# Editing a minibinder against a nucleoside 2-deoxyribosyltransferase

Target, nucleoside 2-deoxyribosyltransferase from Atopobiaceae: MSETKPEDVFRGEQCFISGPVTGVENRNKPAFDAVKKWLLYEGAEVAYNPTEDINPDISWEEAMRTCIRVLAEYPFSVLVCLPGSLESSGSTLEQSIAEALDMKIVYLDQSAVDKLKAEVGV

Starting design, an 87-residue minibinder: SKEEEEAIVKYVENEPLPELEAKREALDKKTYSEENVSKAKEAKRKVEGILEELEKLGISPYELIVDLNELRQKITFLLYRFKKEKQ

Here is the predicted structure of the unmutated complex.
């Protein structure tokens, strides 16, 4: 079984960052922002951070429609899931779409995201 | 050497990176044309060339690599916008 190094997994890939927003402090934006920077550092061609596109004042349904449109419109190859994604209704919908589109799905654990957030703060 | 690496990083940060960011910004105000597509592709190739040169030299400072790849992403989205306008 070949083992893919982390930088090889994301190099040249088009990544959509998925995770809980509603009910999370600051709409989880620090985690989304840190993971975006990390994916870009790893060489991703695209690291889409939906919290940059979505006005926090719109309804959940409007936000979800935007995410579905972007996910379908652009040729994403990897869904990168933040901690809490399995308990997020928006992220679990995005995960189902990613499966249907034969995208790779990667789950990040909390300790990895916490480390990335600390590095951005340096 | 550490001093040589720091000098290269500062050069890229102060010269080609801002120049390419300005070119991308100028193109972002324009609509599709074959000339504008060509200019965007040229800018993208230049960003990729800088990344390749840094990799060959073993220079990978976190913020610079992020900034270069973010610029590449913006150009990629710009090219997608031009493709949509063409149709």
């Amino acid at each position: 079984m070949s083992e893919t190094k982390p930088e090889d997994v994301f190099r040249g890939e088009q990544c959509f960052i998925s995770g809980p927003v509603t009910g999370v402090e600051n709409r989880n934006k620090p985690a989304f922002d840190a993971v975006k920077k990390w994916l870009l550092y790893e060489g991703a061609e695209v690291a889409y951070n939906p919290t940059e596109d979505i006005n926090p004042d719109i309804s959940w349904e409007e936000a979800m429609r935007t995410c579905i449109r972007v996910l379908a419109e652009y040729p994403f190859s990897v869904l990168v899931c933040l901690p809490g994604s399995l308990e997020s209704s928006g992220s679990t919908l995005e995960q189902s779409i990613a499966e249907a589109l034969d995208m790779k799905i990667v789950y990040l654990d909390q300790s990895a995201v916490d480390k990335l957030k600390a590095e951005v703060g340096v | 050497s550490k001093e040589e690496e720091e000098a290269i990083v500062k050069y890229v940060e102060n010269e080609p990176l801002p120049e390419l960011e300005a070119k991308r910004e100028a193109l972002d105000k324009k609509t599709y044309s074959e000339e504008n597509v060509s200019k965007a592709k040229e800018a993208k190739r230049k960003v990729e060339g800088i990344l390749e040169e840094l990799e060959k030299l073993g220079i990978s400072p976190y913020e610079l690599i992020v900034d270069l790849n973010e610029l590449r992403q913006k150009i990629t989205f710009l090219l997608y916008r031009f493709k949509k306008e063409k149709q």

The site ran from the target's helical K36, K37, L40 and Y41, through a loop bearing G43, A44 and E45, to strand residues V46 and A47, with E73, Y74 and P75 nearby. The binder faced it mainly with helix 3. All structures and outcomes here were computed by a structure prediction model, without experimental checks.

Each trial was compared with the working design, the best so far, and edits were carried forward only where stated.

## Trial 1: K84N

Binder K84, in helix 3, packed against the target's E73 and formed a salt bridge with it. K84N was predicted to be neutral. Asparagine hardly reached E73, suggesting that this charge pair contributed little.

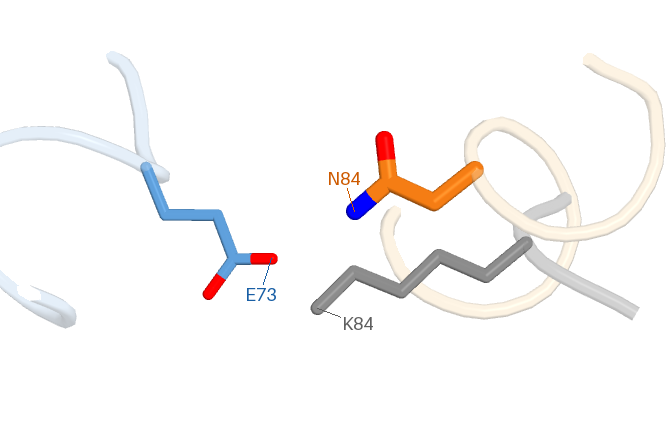
K84N beside target E73, with the old side chain gray, the new one orange and target residues blue. Here and below, any dashes link polar atoms that lie close in one sampled model; a bond that most other predictions lack is treated as absent in the text.

## Trial 2: N69K, R72M and Y80L

In helix 3, N69 hydrogen-bonded to the backbone of target L40. R72 bonded to the backbone of target G43 and A44 and paired with E45, while Y80 lay against target Y74 and P75. With all three replaced, the modelled interaction became much weaker. Lysine preserved the L40 bond and leucine retained Y74, but methionine made no lasting contact. Losing arginine's polar network was a plausible cause, though not isolated here.

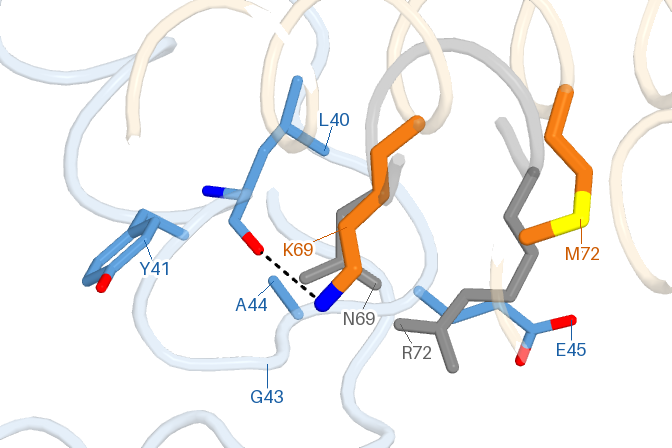
N69K and R72M with target L40, Y41, G43, A44 and E45.

## Trial 3: E70I

Binder E70, in helix 3, formed a salt bridge with target K36 and rested against L40. E70I scored far below the working design and could not be placed reliably on the target. Isoleucine cannot pair with lysine, so the lost charge probably mattered.

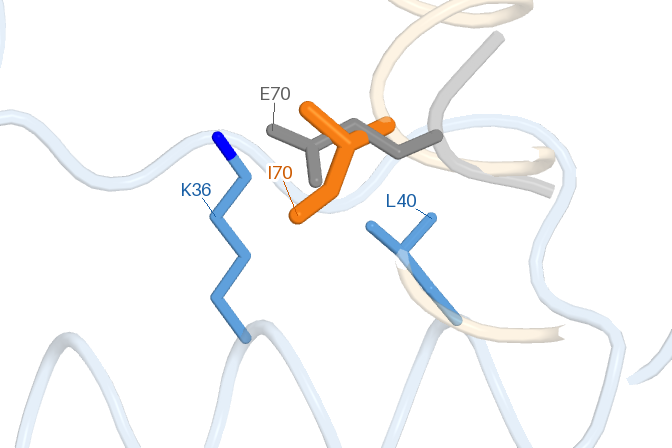
E70I with target K36 and L40.

## Trial 4: S38A, Y62F and K74N

Binder Y62, in helix 3, packed against target K37 and Y41 and hydrogen-bonded to the W38 backbone. Binder S38 (helix 2) and K74 (helix 3) had no persistent target contacts. Predicted affinity was higher with the three edits, and all entered the working design. Phenylalanine gave up the hydrogen bond, kept the packing and added target V120, while the other two positions stayed out of contact. A nonpolar ring may have suited this patch, but no edit could be credited alone.

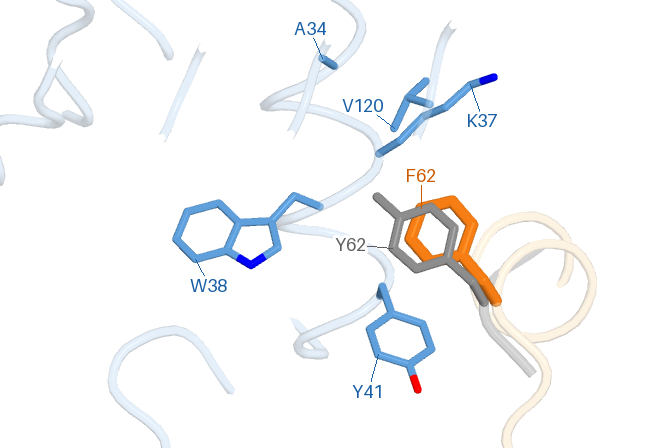
Y62F with target A34, K37, W38, Y41 and V120.

## Trial 5: K2E

Binder K2 sat in helix 1, clear of the target. The charge reversal left predicted affinity essentially unchanged. Glutamate made no contact either, consistent with a position outside the interface.

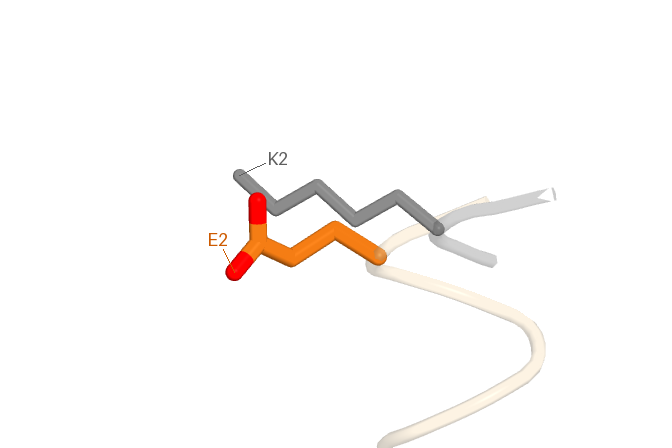
K2E, with no target residue close enough to draw.

## Trial 6: K30L

Binder K30 lay in a loop and had no stable contact with the target. The predicted effect of K30L was strongly negative. Leucine also stayed off the target, and contacts gained elsewhere, including a salt bridge from binder R24 to target E52, did not explain the result.

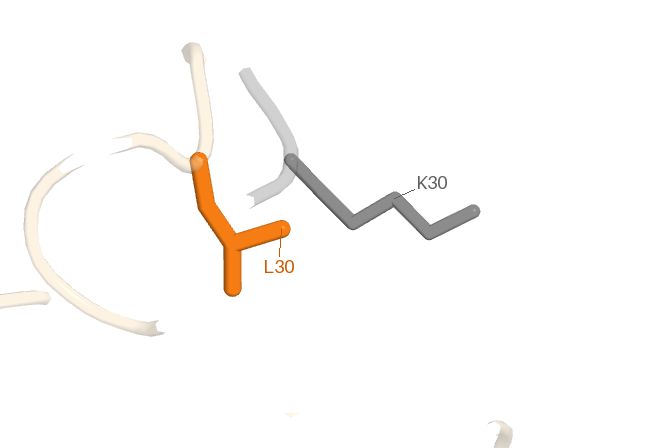
K30L, with no target residue within drawing range.

## Trial 7: V12I

Binder V12, in helix 1, did not engage the target. V12I scored level with the working design. Isoleucine remained out of contact, and its extra carbon was apparently tolerated.

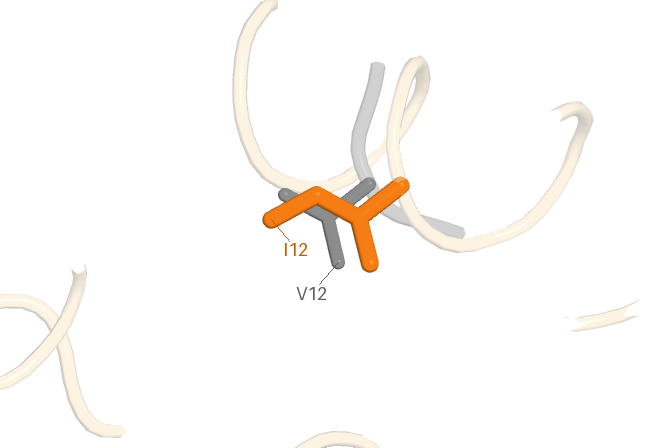
V12I, with no target residue near enough to show.

## Trial 8: F77L

In the working design, F77 of helix 3 packed against target V46. F77L was predicted to be beneficial and was carried forward. Leucine touched both V46 and Y74 of the target, and binder T76 gained packing against target E45. The smaller, more flexible side chain may have let the helix settle more snugly.

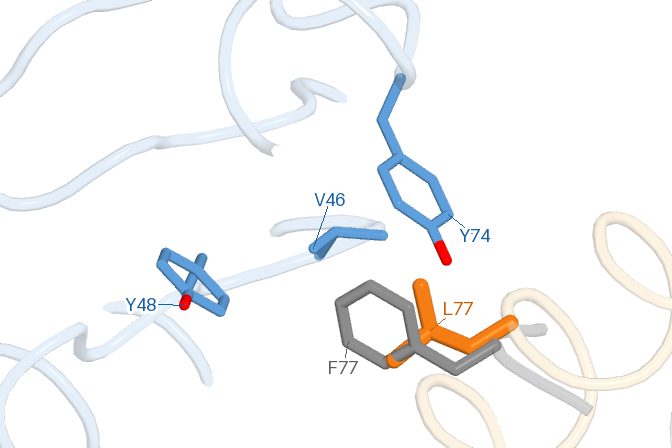
F77L with target V46, Y48 and Y74.

## Trial 9: I65E, V66E and N69Q

Along helix 3, I65 packed against target Y41, V66 against K37 and Y41, and N69 against L40, whose backbone it also bonded. Together the edits were predicted to be highly deleterious. No dependable binding arrangement emerged. Two carboxylates on a largely nonpolar patch would be costly to strip of water, although N69Q may also have contributed.

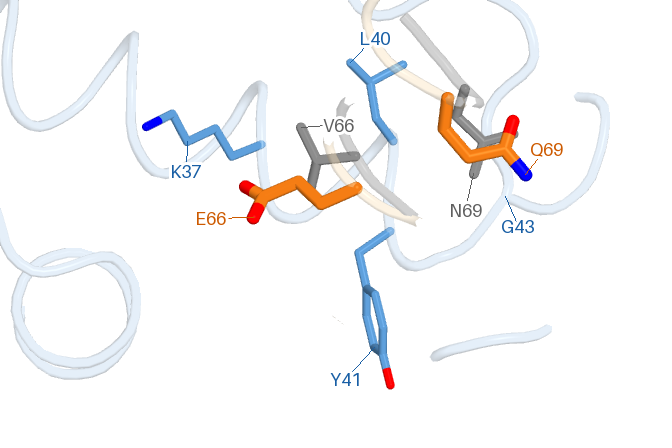
V66E and N69Q with target K37, L40, Y41 and G43.

## Trial 10: Y80H

Binder Y80 now hydrogen-bonded to target Q14 besides packing against Y74 and P75. With Y80H, the modelled interaction was about as strong as before. Histidine kept Y74 and bonded to the backbone of target E73, perhaps offsetting the loss of Q14 and P75.

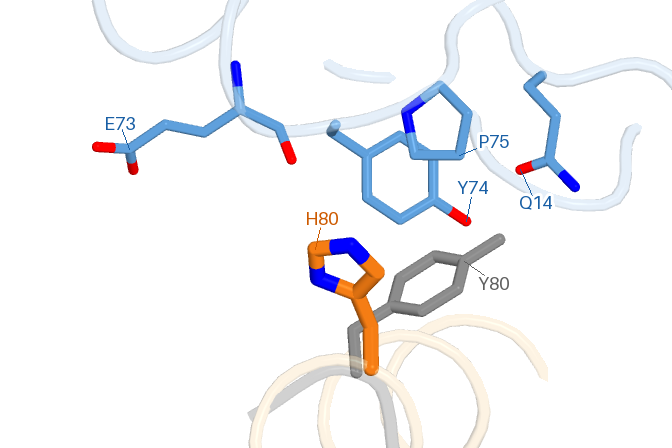
Y80H with target Q14, E73, Y74 and P75.

## Trial 11: V66I

Binder V66 nestled against target K37 and Y41. V66I lowered predicted affinity. Isoleucine kept both partners, but binder S60 lost its backbone hydrogen bond to Y41 and binder F62 lost contact with K37. The added bulk seemed to push neighboring residues off the target.

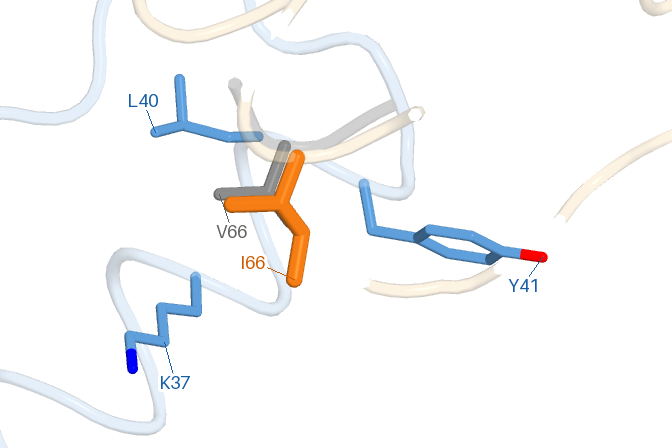
V66I with target K37, L40 and Y41.

## Trial 12: V66L, E70D and R72S

Binder V66 packed against target K37 and Y41, E70 paired with K36, and R72 held the A44 and E45 backbone while pairing with E45. The combination scored far below the working design. Its position on the target was uncertain. Crowding by leucine, aspartate's shorter reach and the loss of arginine's charge were all possible causes.

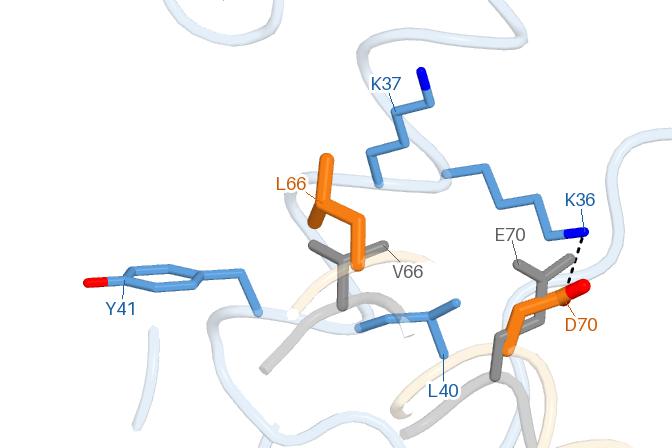
V66L and E70D with target K36, K37, L40 and Y41.

## Trial 13: R72E

Binder R72 gripped the target loop through backbone hydrogen bonds and the E45 salt bridge. R72E made the modelled interaction far weaker. Glutamate lost those bonds and put a negative charge beside target E45. Made alone, this edit suggested that the loop favored a positive hydrogen-bond donor, though repulsion probably added to the penalty.

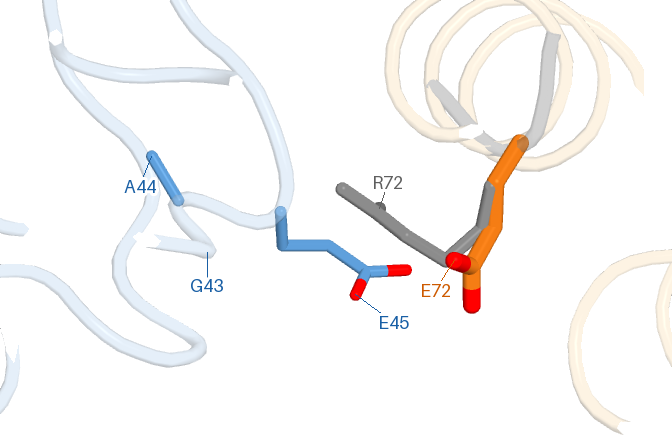
R72E with target G43, A44 and E45.

## Trial 14: E63D, E70I and R72L

Binder E63, in helix 3, by now only grazed target K37, whereas E70 and R72 paired with target K36 and E45. The predicted effect of the three edits was sharply negative, and the model found no convincing placement. Both salt bridges were made impossible. Since E70I alone had been damaging, little could be learned about E63D.

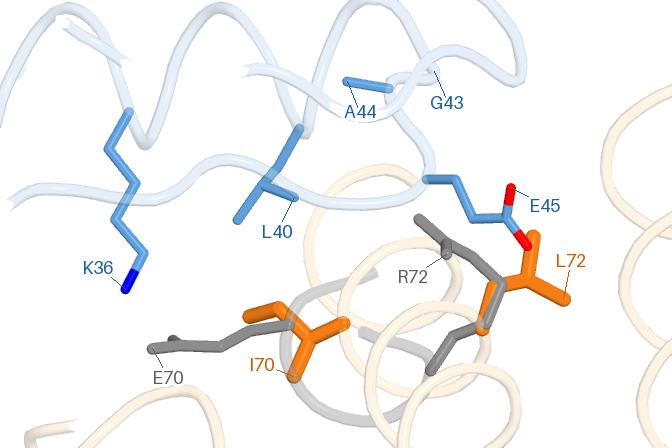
R72L and E70I with target K36, L40, G43, A44 and E45.

## Trial 15: N69L

Binder N69 both packed against target L40 and hydrogen-bonded to its backbone. N69L was predicted to be deleterious. Leucine kept the packing but could not make the bond. Binder S60 also lost its bond to target Y41, F62 its K37 contact and E70 its K36 salt bridge. Despite some new packing elsewhere, this suggested that asparagine helped align the helix.

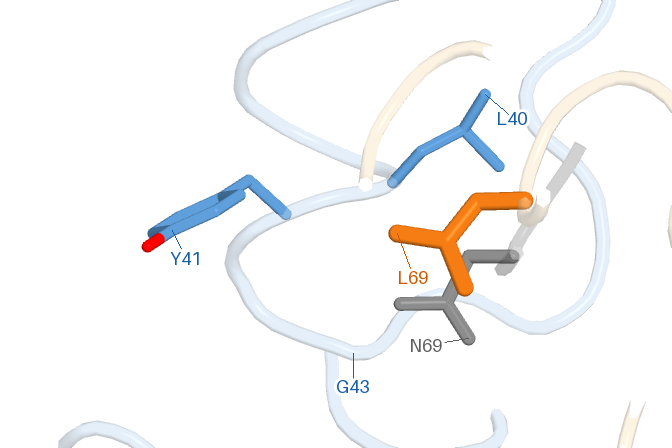
N69L with target L40, Y41 and G43.

## Trial 16: F62I, V66T and Q73R

Binder F62 and V66 covered target K37 and Y41. Binder Q73, further along helix 3, touched target L40 and V46 and bonded to the A47 backbone. Predicted affinity fell steeply, and no trustworthy complex was obtained. Removing a ring, adding a hydroxyl to the nonpolar patch or lengthening position 73 could each have disturbed the fit.

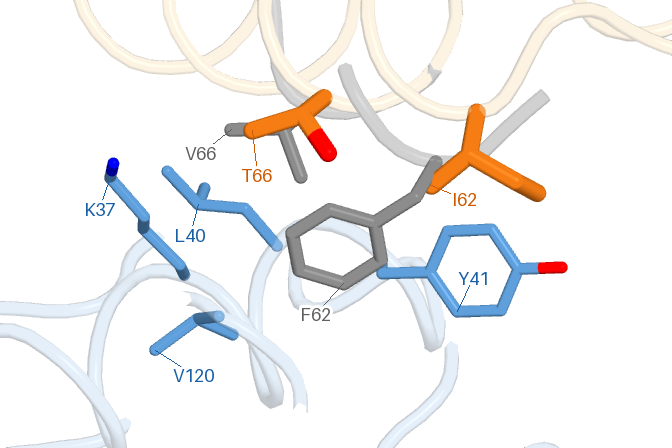
F62I and V66T, laid onto the earlier design's pose, with target K37, L40, Y41 and V120.

## Trial 17: F62Y, R72Y and T76Y

Binder F62 lay against target K37, Y41 and V120, while R72 and T76, a helical turn apart, both engaged target E45. The variant with three tyrosines scored far below the working design and had no well-defined position on the target. The starting design had accommodated Y62, so the bulky, uncharged rings near E45 were the likelier cause.

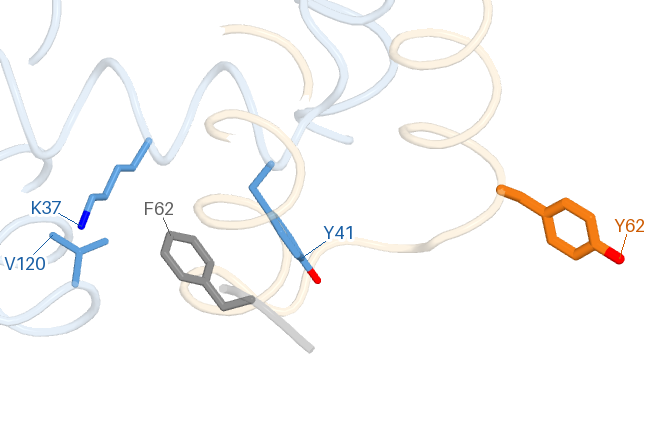
F62Y, laid onto the earlier design's pose, with target K37, Y41 and V120.

## Trial 18: E55D, S60E and Y80R

Binder E55, in helix 2, paired with target R11. Loop residue S60 made a backbone hydrogen bond to target Y41, and Y80 met target Q14, Y74 and P75. The modelled interaction weakened greatly. Aspartate no longer reached R11, glutamate only brushed Y41, and arginine kept Q14 and P75 but lost Y74. Binder L77 also left target V46. Losses at both ends of the interface may have added up.

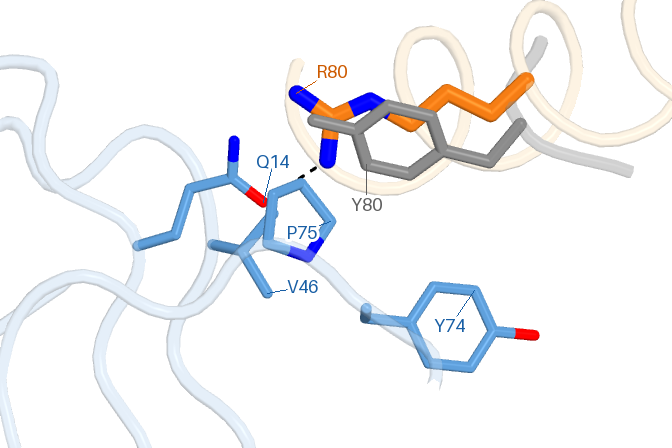
Y80R with target Q14, V46, Y74 and P75.

## Trial 19: T76I

Binder T76 hydrogen-bonded to target E45 and packed against it. T76I was predicted to be neutral. Isoleucine kept only the packing, binder K44 lost its salt bridge to E45, and binder R72 shifted a backbone bond from target E45 to G43. The hydroxyl appeared dispensable, perhaps because R72 still paired with E45.

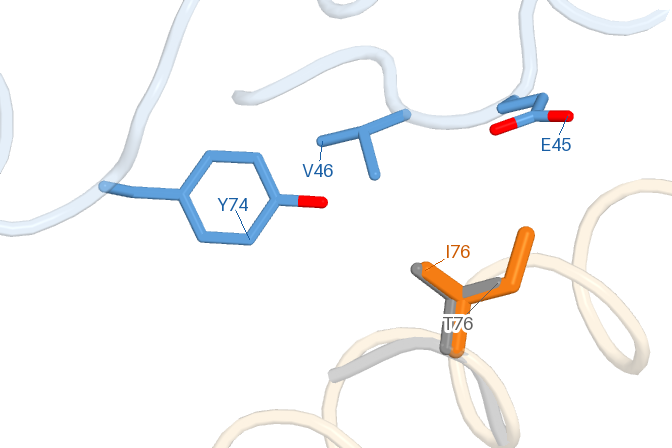
T76I with target E45, V46 and Y74.

## The final design and the target's preferences

The best design carried S38A, Y62F, K74N and F77L. It scored far above the starting design, and its interface was predicted with confidence.

Final sequence: SKEEEEAIVKYVENEPLPELEAKREALDKKTYSEENVAKAKEAKRKVEGILEELEKLGISPFELIVDLNELRQNITLLLYRFKKEKQ

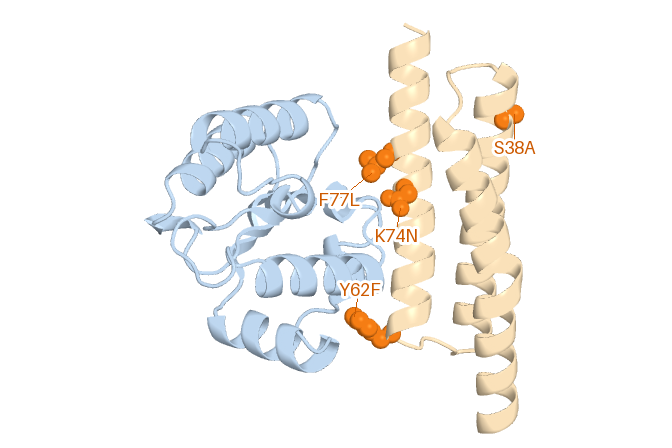
The final complex, with the target pale blue, the binder pale orange and side chains that differ from the start as orange spheres.

The predictions favored a helix 3 that combined compact nonpolar packing with well-placed polar groups. Binder F62, I65 and V66 covered the patch around target Y41, with valine preferred to isoleucine at position 66. Leucine was preferred to phenylalanine at position 77, against target V46 and Y74.

The best-supported polar choices were binder E70 opposite target K36, R72 at the E45 loop, and N69 at the L40 backbone. Binder E55, S60 and Q73 also made polar contacts but were never tested alone. Positions 76, 80 and 84 tolerated isoleucine, histidine and asparagine, respectively.

The predictions argued against extra bulk at position 66, nonpolar replacements at 69 or 70, an acid at 72 and, less certainly, acids on the Y41 patch. They also disfavored K30L, so even a position away from the target could not be assumed free to change.